# Mutating a nanobody against an Enterococcus DUF3013 family protein

The starting design was a nanobody (VHH) of 113 residues, modelled against a DUF3013 family protein from Enterococcus, or possibly one domain of it. The structures are computed, and every statement about binding rests on a predicted score for the interface, not on measurement.

Target sequence: MKTNMLTYLDEALTKKIPDYDVALDWDTKNHTIEIILRLFAENKEKLAIDDAAGVESEEEIIEFEDGILLFNPQKSKFAEDDYLAVLPYEGKKGMSKAMLDGLVDYLKDVLDKGQSDLLDFLTDESAAVFELTFDNDVLFALMNSYKTKDGDNYIPYPAY

Starting nanobody: QVQLQESGGGLVQPGGSLRLSCAASGTRFRRNATGWYRQAPGKERELVASITRGGRLDYAESVEGRFTISRDNVKNTLYLQMNSLKPEDTAMYYCRDRFRRSWGQGTQVTVSS

Structure prediction before any mutation:
Amino acid sequence: MKTNMLTYLDEALTKKIPDYDVALDWDTKNHTIEIILRLFAENKEKLAIDDAAGVESEEEIIEFEDGILLFNPQKSKFAEDDYLAVLPYEGKKGMSKAMLDGLVDYLKDVLDKGQSDLLDFLTDESAAVFELTFDNDVLFALMNSYKTKDGDNYIPYPAY
Amino acid sequence: QVQLQESGGGLVQPGGSLRLSCAASGTRFRRNATGWYRQAPGKERELVASITRGGRLDYAESVEGRFTISRDNVKNTLYLQMNSLKPEDTAMYYCRDRFRRSWGQGTQVTVSS
Repeated sequence: MKTNMLTYLDEALTKKIPDYDVALDWDTKNHTIEIILRLFAENKEKLAIDDAAGVESEEEIIEFEDGILLFNPQKSKFAEDDYLAVLPYEGKKGMSKAMLDGLVDYLKDVLDKGQSDLLDFLTDESAAVFELTFDNDVLFALMNSYKTKDGDNYIPYPAY
Repeated sequence: QVQLQESGGGLVQPGGSLRLSCAASGTRFRRNATGWYRQAPGKERELVASITRGGRLDYAESVEGRFTISRDNVKNTLYLQMNSLKPEDTAMYYCRDRFRRSWGQGTQVTVSS
């Protein structure tokens, strides 16, 4: 299997984030790779309203989605506010292994906190908004910790 | 500061048409389930139409066949096309995503001769 940003991320996400729905979407025409993050929770308000007449009630699962966009600054077109974060890659050279490793480590934390926050939002009527939290400074600190091990090692953008 | 901007309401005669728009800045609510609601004076707010992330549509019985919800992901905008309008459609109309509990100012639709 040839190593590129898609295959590297797929393996790393599967290994480090097995408990969450994380998908990759490669848009060959716009030169982007999106990391799609999904969170699920039971709709407790619906469960609290339903009469306990039977066990088999139609269950409503709340689904939340957000995304991280890996983009080519020379070719990609997108609106930044459509994404949780947008991160550039360097054409065919791709992206540094340190950045990819830091991103995967950080996404586990983002999703763990997000899952907890989503459940809190669904059970606390005073909570006005649910959003994922993504702090670029935390990401870059993780990237820098891997940079000591990986140097300038790059993972190439997939060949088309 | 996320703000919802409903627009496109107005005064129309019975049988007329309007298209409502909902734009939001600084939010990704369009990636998730969203919908249109309405509230007539003295009545409770009710769901009119919804669209899921995957595009599944649901409509209140009173508007099915006359109203169409749609989403333009490029413009970050939710629409409600309202045709064959009736006096009972008179209400303040609101858009909302599932992950925000606040309501915008809404847009008034008045159907009267």

Numbering runs sequentially along each chain, with no antibody scheme. The nanobody sat on a largely acidic surface. Its CDR1 arginines R28, R30 and R31 formed salt bridges with target D66, D82, E34 and E65, while R53 in CDR2 paired with target E63 and E65. In CDR3, F99 lay against a hydrophobic patch, flanked by R98, R100 and R101. Each variant was made from, and compared with, the best design so far, called the parent.

## Variant 1: F99L

The binder's F99 packed against target I62, F64, L118, F121 and F130, and its backbone hydrogen-bonded to that of F130. With leucine here, computed binding went down sharply. The variant could not be placed with confidence, which suggests that the smaller side chain anchored CDR3 less well.

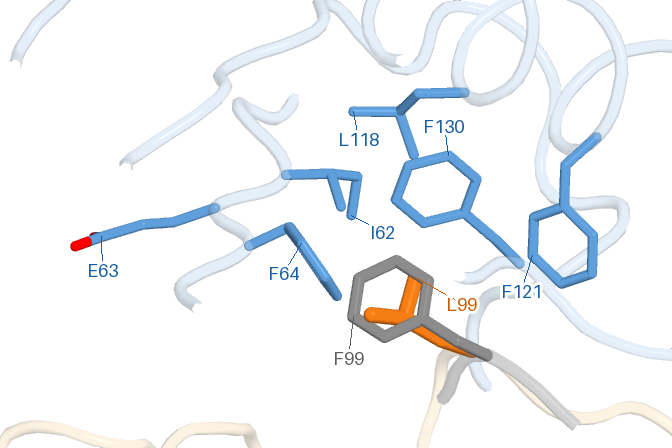
F99L beside target I62, F64, L118, F121 and F130, with the old side chain gray, the new one orange and target residues blue. These views use one predicted model apiece and draw its polar contacts as dashes; the text goes by what most predictions agree on, which may be fewer bonds.

## Variant 2: R100T

R100, in CDR3, lay against target V129 and formed a salt bridge with E131. The threonine variant was far superior by the score and became the parent. T100 only grazed target F121, A128 and V129, but the nanobody shifted. Its framework residue Y37 gained a hydrogen bond to target E45, and its R28 left target D66 and D82. The shorter side chain may have permitted a better overall seating, since its own contacts do not explain the gain.

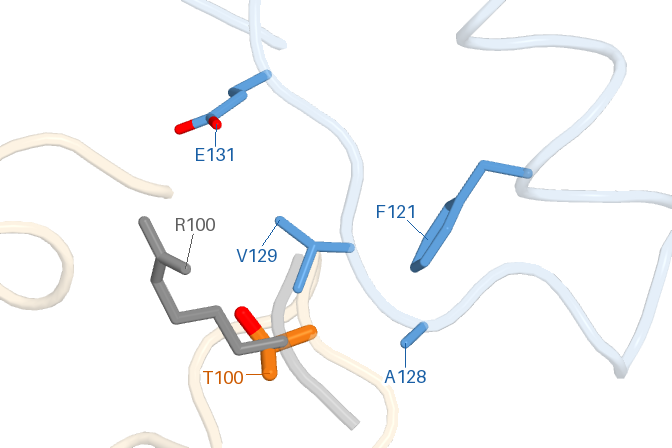
R100T with target F121, A128, V129 and E131.

## Variant 3: G54Y and F99L

G54 in CDR2 hardly reached target E65, while F99 rested on target I62, F64, L118 and F130. Mutating both gave a much poorer predicted binder, with no reliable placement. F99L had been damaging before, so this says little about tyrosine at position 54.

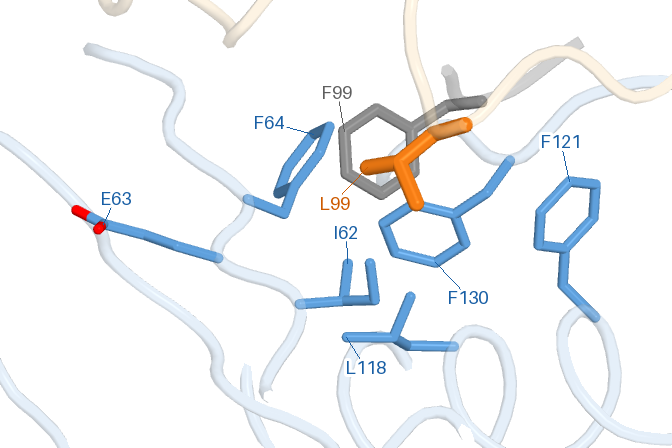
F99L among target I62, F64, L118 and F130.

## Variant 4: F99L

Here F99, on the same hydrophobic patch, was mutated alone in the parent carrying T100. Computed binding fell steeply. L99 still touched the patch, but its backbone hydrogen bond to target F130 was gone. The nanobody moved, separating its R30 from target D82 and its Y37 from target E45. Leucine apparently could reach the patch without holding the same orientation.

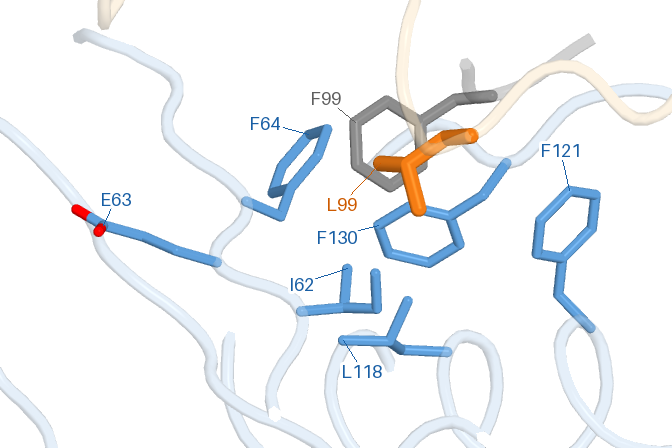
F99L against target I62, F64, L118, F121 and F130.

## Variant 5: R30K

R30 in CDR1 formed a salt bridge with D82, in a target helix. Lysine left the score essentially unchanged, and the parent was kept. K30 paired with both target D81 and D82, so either long, positive side chain seemed to serve.

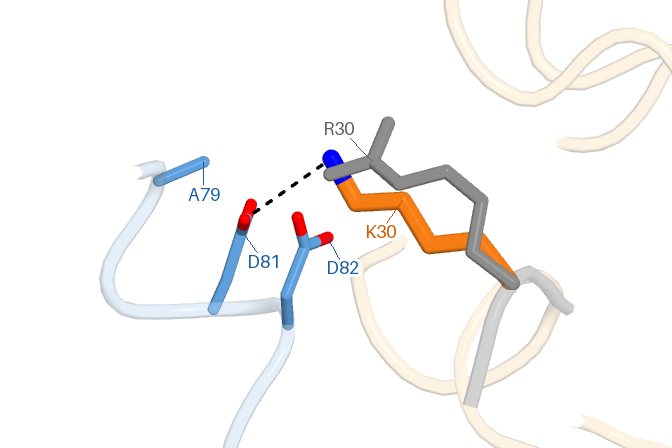
R30K near target A79, D81 and D82.

## Variant 6: R98A and F99L

R98 formed salt bridges with target E45 and E60 and packed on I62, beside F99 on the hydrophobic patch. The double mutant was far inferior by the score, and its position on the target was uncertain. Because F99L alone had caused a large loss in this parent, the effect of R98A cannot be read separately.

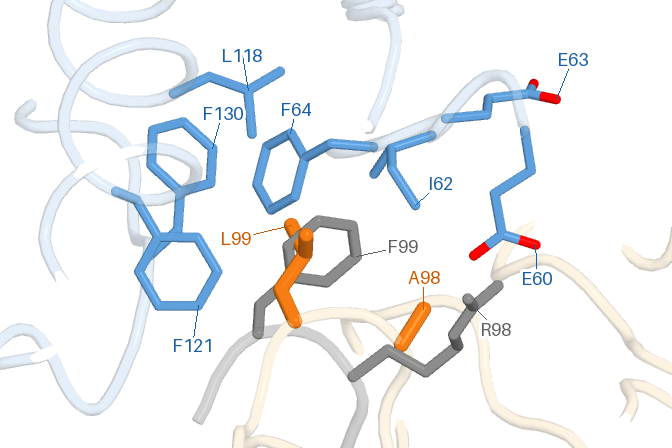
R98A and F99L with target E60, I62, F64, L118 and F130.

## Variant 7: R31H

In the parent, R31 of CDR1 made a salt bridge with target D66 and lay against D81 and D82. Histidine made a poorer predicted binder. H31 hydrogen-bonded to and packed on target D66 but no longer reached the other aspartates. Being shorter and mostly uncharged, it probably suited this acidic cluster less well.

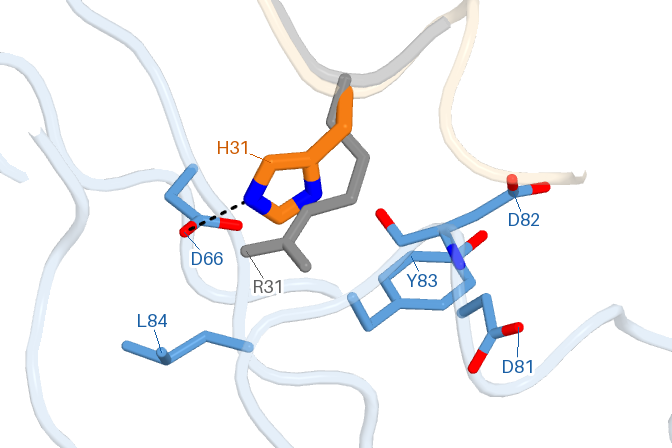
R31H beside target D66, D81, D82 and Y83.

## Variant 8: R98Q

This mutation removed the charge of R98, which spanned target E45 and E60 and touched I62. Computed binding went down. Q98 merely brushed target F121, and as the nanobody shifted, its Y37 and R96 also lost target E45. The arginine likely helped hold that whole group of contacts together.

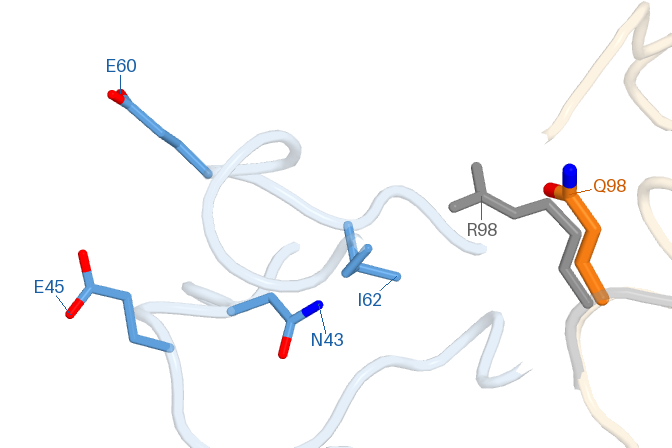
R98Q with target N43, E45, E60 and I62.

## Variant 9: R53G

R53 in CDR2 formed salt bridges with target E34 and E65, packed on E65 and D66, and hydrogen-bonded to the backbone of D82. By the score, the glycine variant was greatly inferior. G53 made no lasting contact, the nanobody moved, and its Y37 lost target E45. Binder R31 picked up target E34, but this apparently could not replace an arginine that linked the target's strands to its helix.

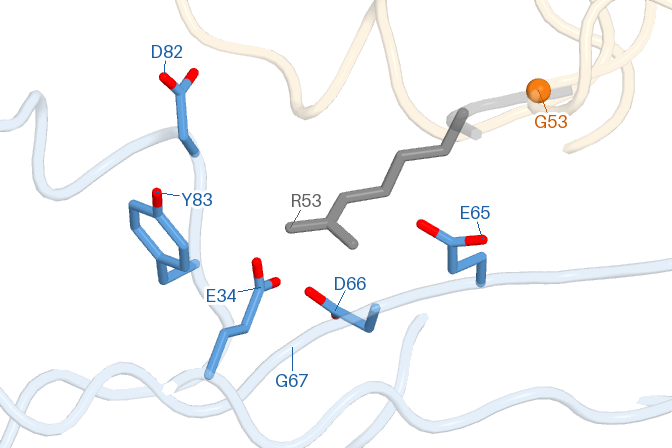
R53G near target E34, E65, D66 and D82.

## Variant 10: N32Y and G54Y

N32 in CDR1 made only glancing contact with target F64, as G54 did with target E65. With tyrosine at both positions, computed binding went up, and this variant became the parent. Y32 packed on target F64 and hydrogen-bonded to D66. Y54 packed on target E34, I36 and E65 and hydrogen-bonded to E34. Binder R53 exchanged its salt bridge with target E65 for one with D66. The rings probably filled unused space over the strands, though neither was tried alone and the credit cannot be divided.

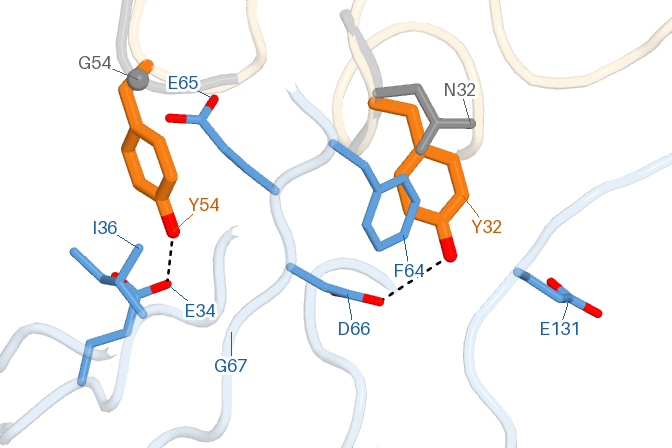
N32Y and G54Y with target E34, I36, F64, E65 and D66.

## Variant 11: R30F and R31N

R30 paired with target D82. R31 paired with target D66, packed on D82 and Y83, and hydrogen-bonded to the backbones of D81 and Y83. Replacing both produced a far poorer predicted binder, for which no dependable binding position emerged. Losing positive charge beside the aspartates is a plausible cause, but either mutation could have been responsible.

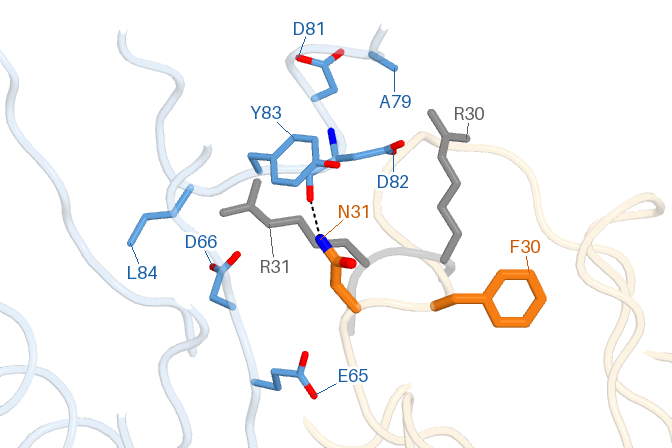
R30F and R31N beside target D66, D81, D82 and Y83.

## Variant 12: F99L

In the parent carrying Y32 and Y54, F99 still sat on target I62, F64, L118 and F130. Leucine sent computed binding far down. L99 kept the backbone hydrogen bond to target F130 but lost I62, and the nanobody shifted, taking its R28 away from target F130 and E131. Since the loss occurred with or without that hydrogen bond, the shape of the side chain is the likelier explanation.

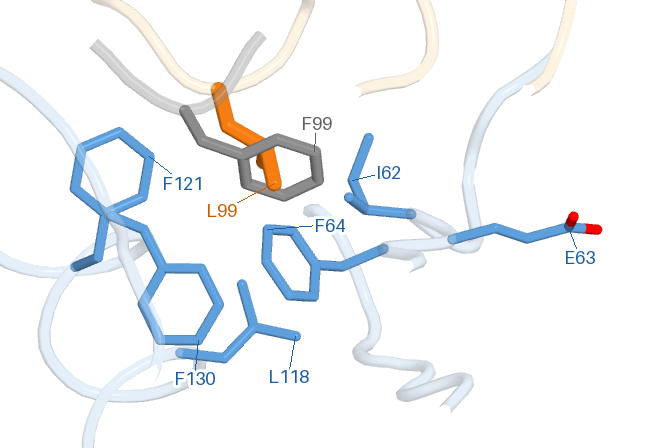
F99L with target I62, F64, L118, F121 and F130.

## Variant 13: F99W

Tryptophan put a larger ring where F99 met target I62, F64, L118 and F130. The variant was inferior by the score. W99 kept those contacts and the backbone hydrogen bond, and added target E63 and F121. The contacts do not account for the decline, although the patch may simply fit phenylalanine more closely.

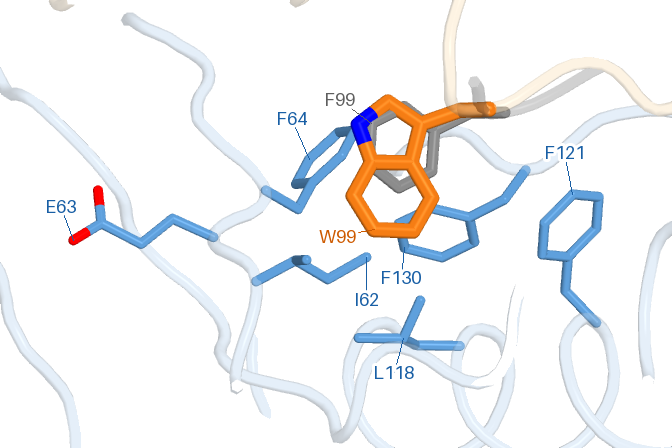
F99W among target I62, E63, F64, L118, F121 and F130.

## Variant 14: R30Y

R30, with its salt bridge to target D82, was this time mutated alone to tyrosine. The result was a much poorer predicted binder that could not be confidently positioned. Given that lysine had been tolerated, the position appears to need a positive, flexible side chain.

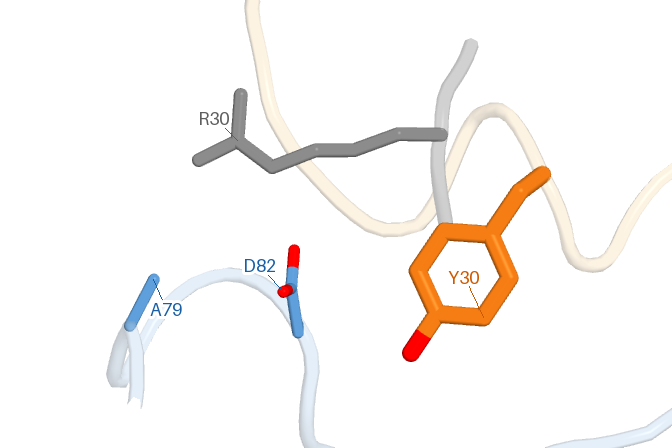
R30Y near target A79 and D82.

## Variant 15: T52Y

T52 in CDR2 scarcely touched target E65. Tyrosine gave a better predicted binder and was carried forward. Y52 packed along target E63 and E65, and the neighbouring binder R53 gained a backbone hydrogen bond with target E65. The ring probably covered strand surface that threonine was too short to reach.

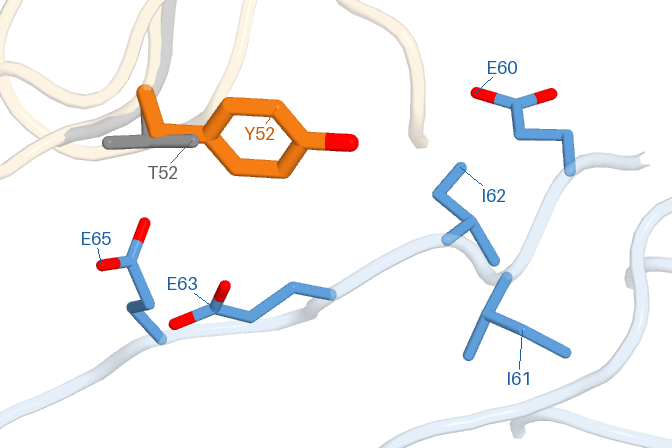
T52Y with target I62, E63 and E65.

## The final design

The best design combined R100T, N32Y, G54Y and T52Y. It was far superior to the start by the score, and its interface was predicted with confidence.

Final nanobody: QVQLQESGGGLVQPGGSLRLSCAASGTRFRRYATGWYRQAPGKERELVASIYRYGRLDYAESVEGRFTISRDNVKNTLYLQMNSLKPEDTAMYYCRDRFTRSWGQGTQVTVSS

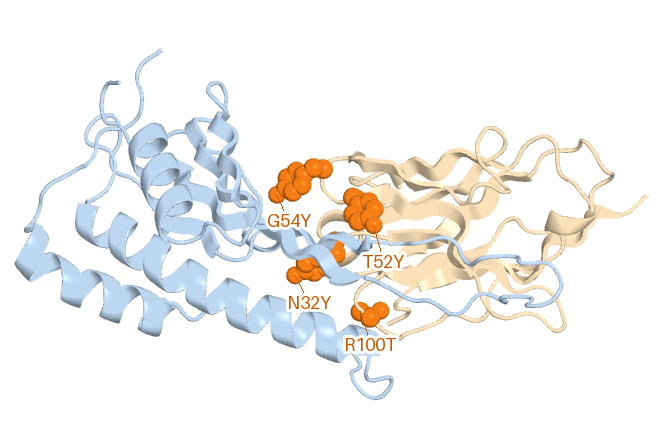
The whole final complex, with the target pale blue, the binder pale orange and the side chains that differ from the start as orange spheres.

## What this target wants from a binder

The predictions favor a hydrophobic anchor surrounded by well-placed positive charges. The anchor was phenylalanine at binder position 99, on target I62, F64, L118 and F130. Leucine there lowered computed binding severely in every parent, and tryptophan lowered it less.

Among the charges, the predictions favor arginine or lysine at 30 for target D82, arginine at 31 for D66, arginine at 53 for E34 and D66, and arginine at 98 for E45 and E60. Neutral replacements at these positions are best avoided. Binder R101, Y37 and R96 also made contacts but were never mutated. Not every salt bridge was worth keeping, as threonine at 100 was strongly preferred to arginine.

Where small binder residues barely reached the target's strands, the predictions favor tyrosine: at 52 over target E63 and E65, and at 32 and 54, as a pair, over target F64, E34 and I36.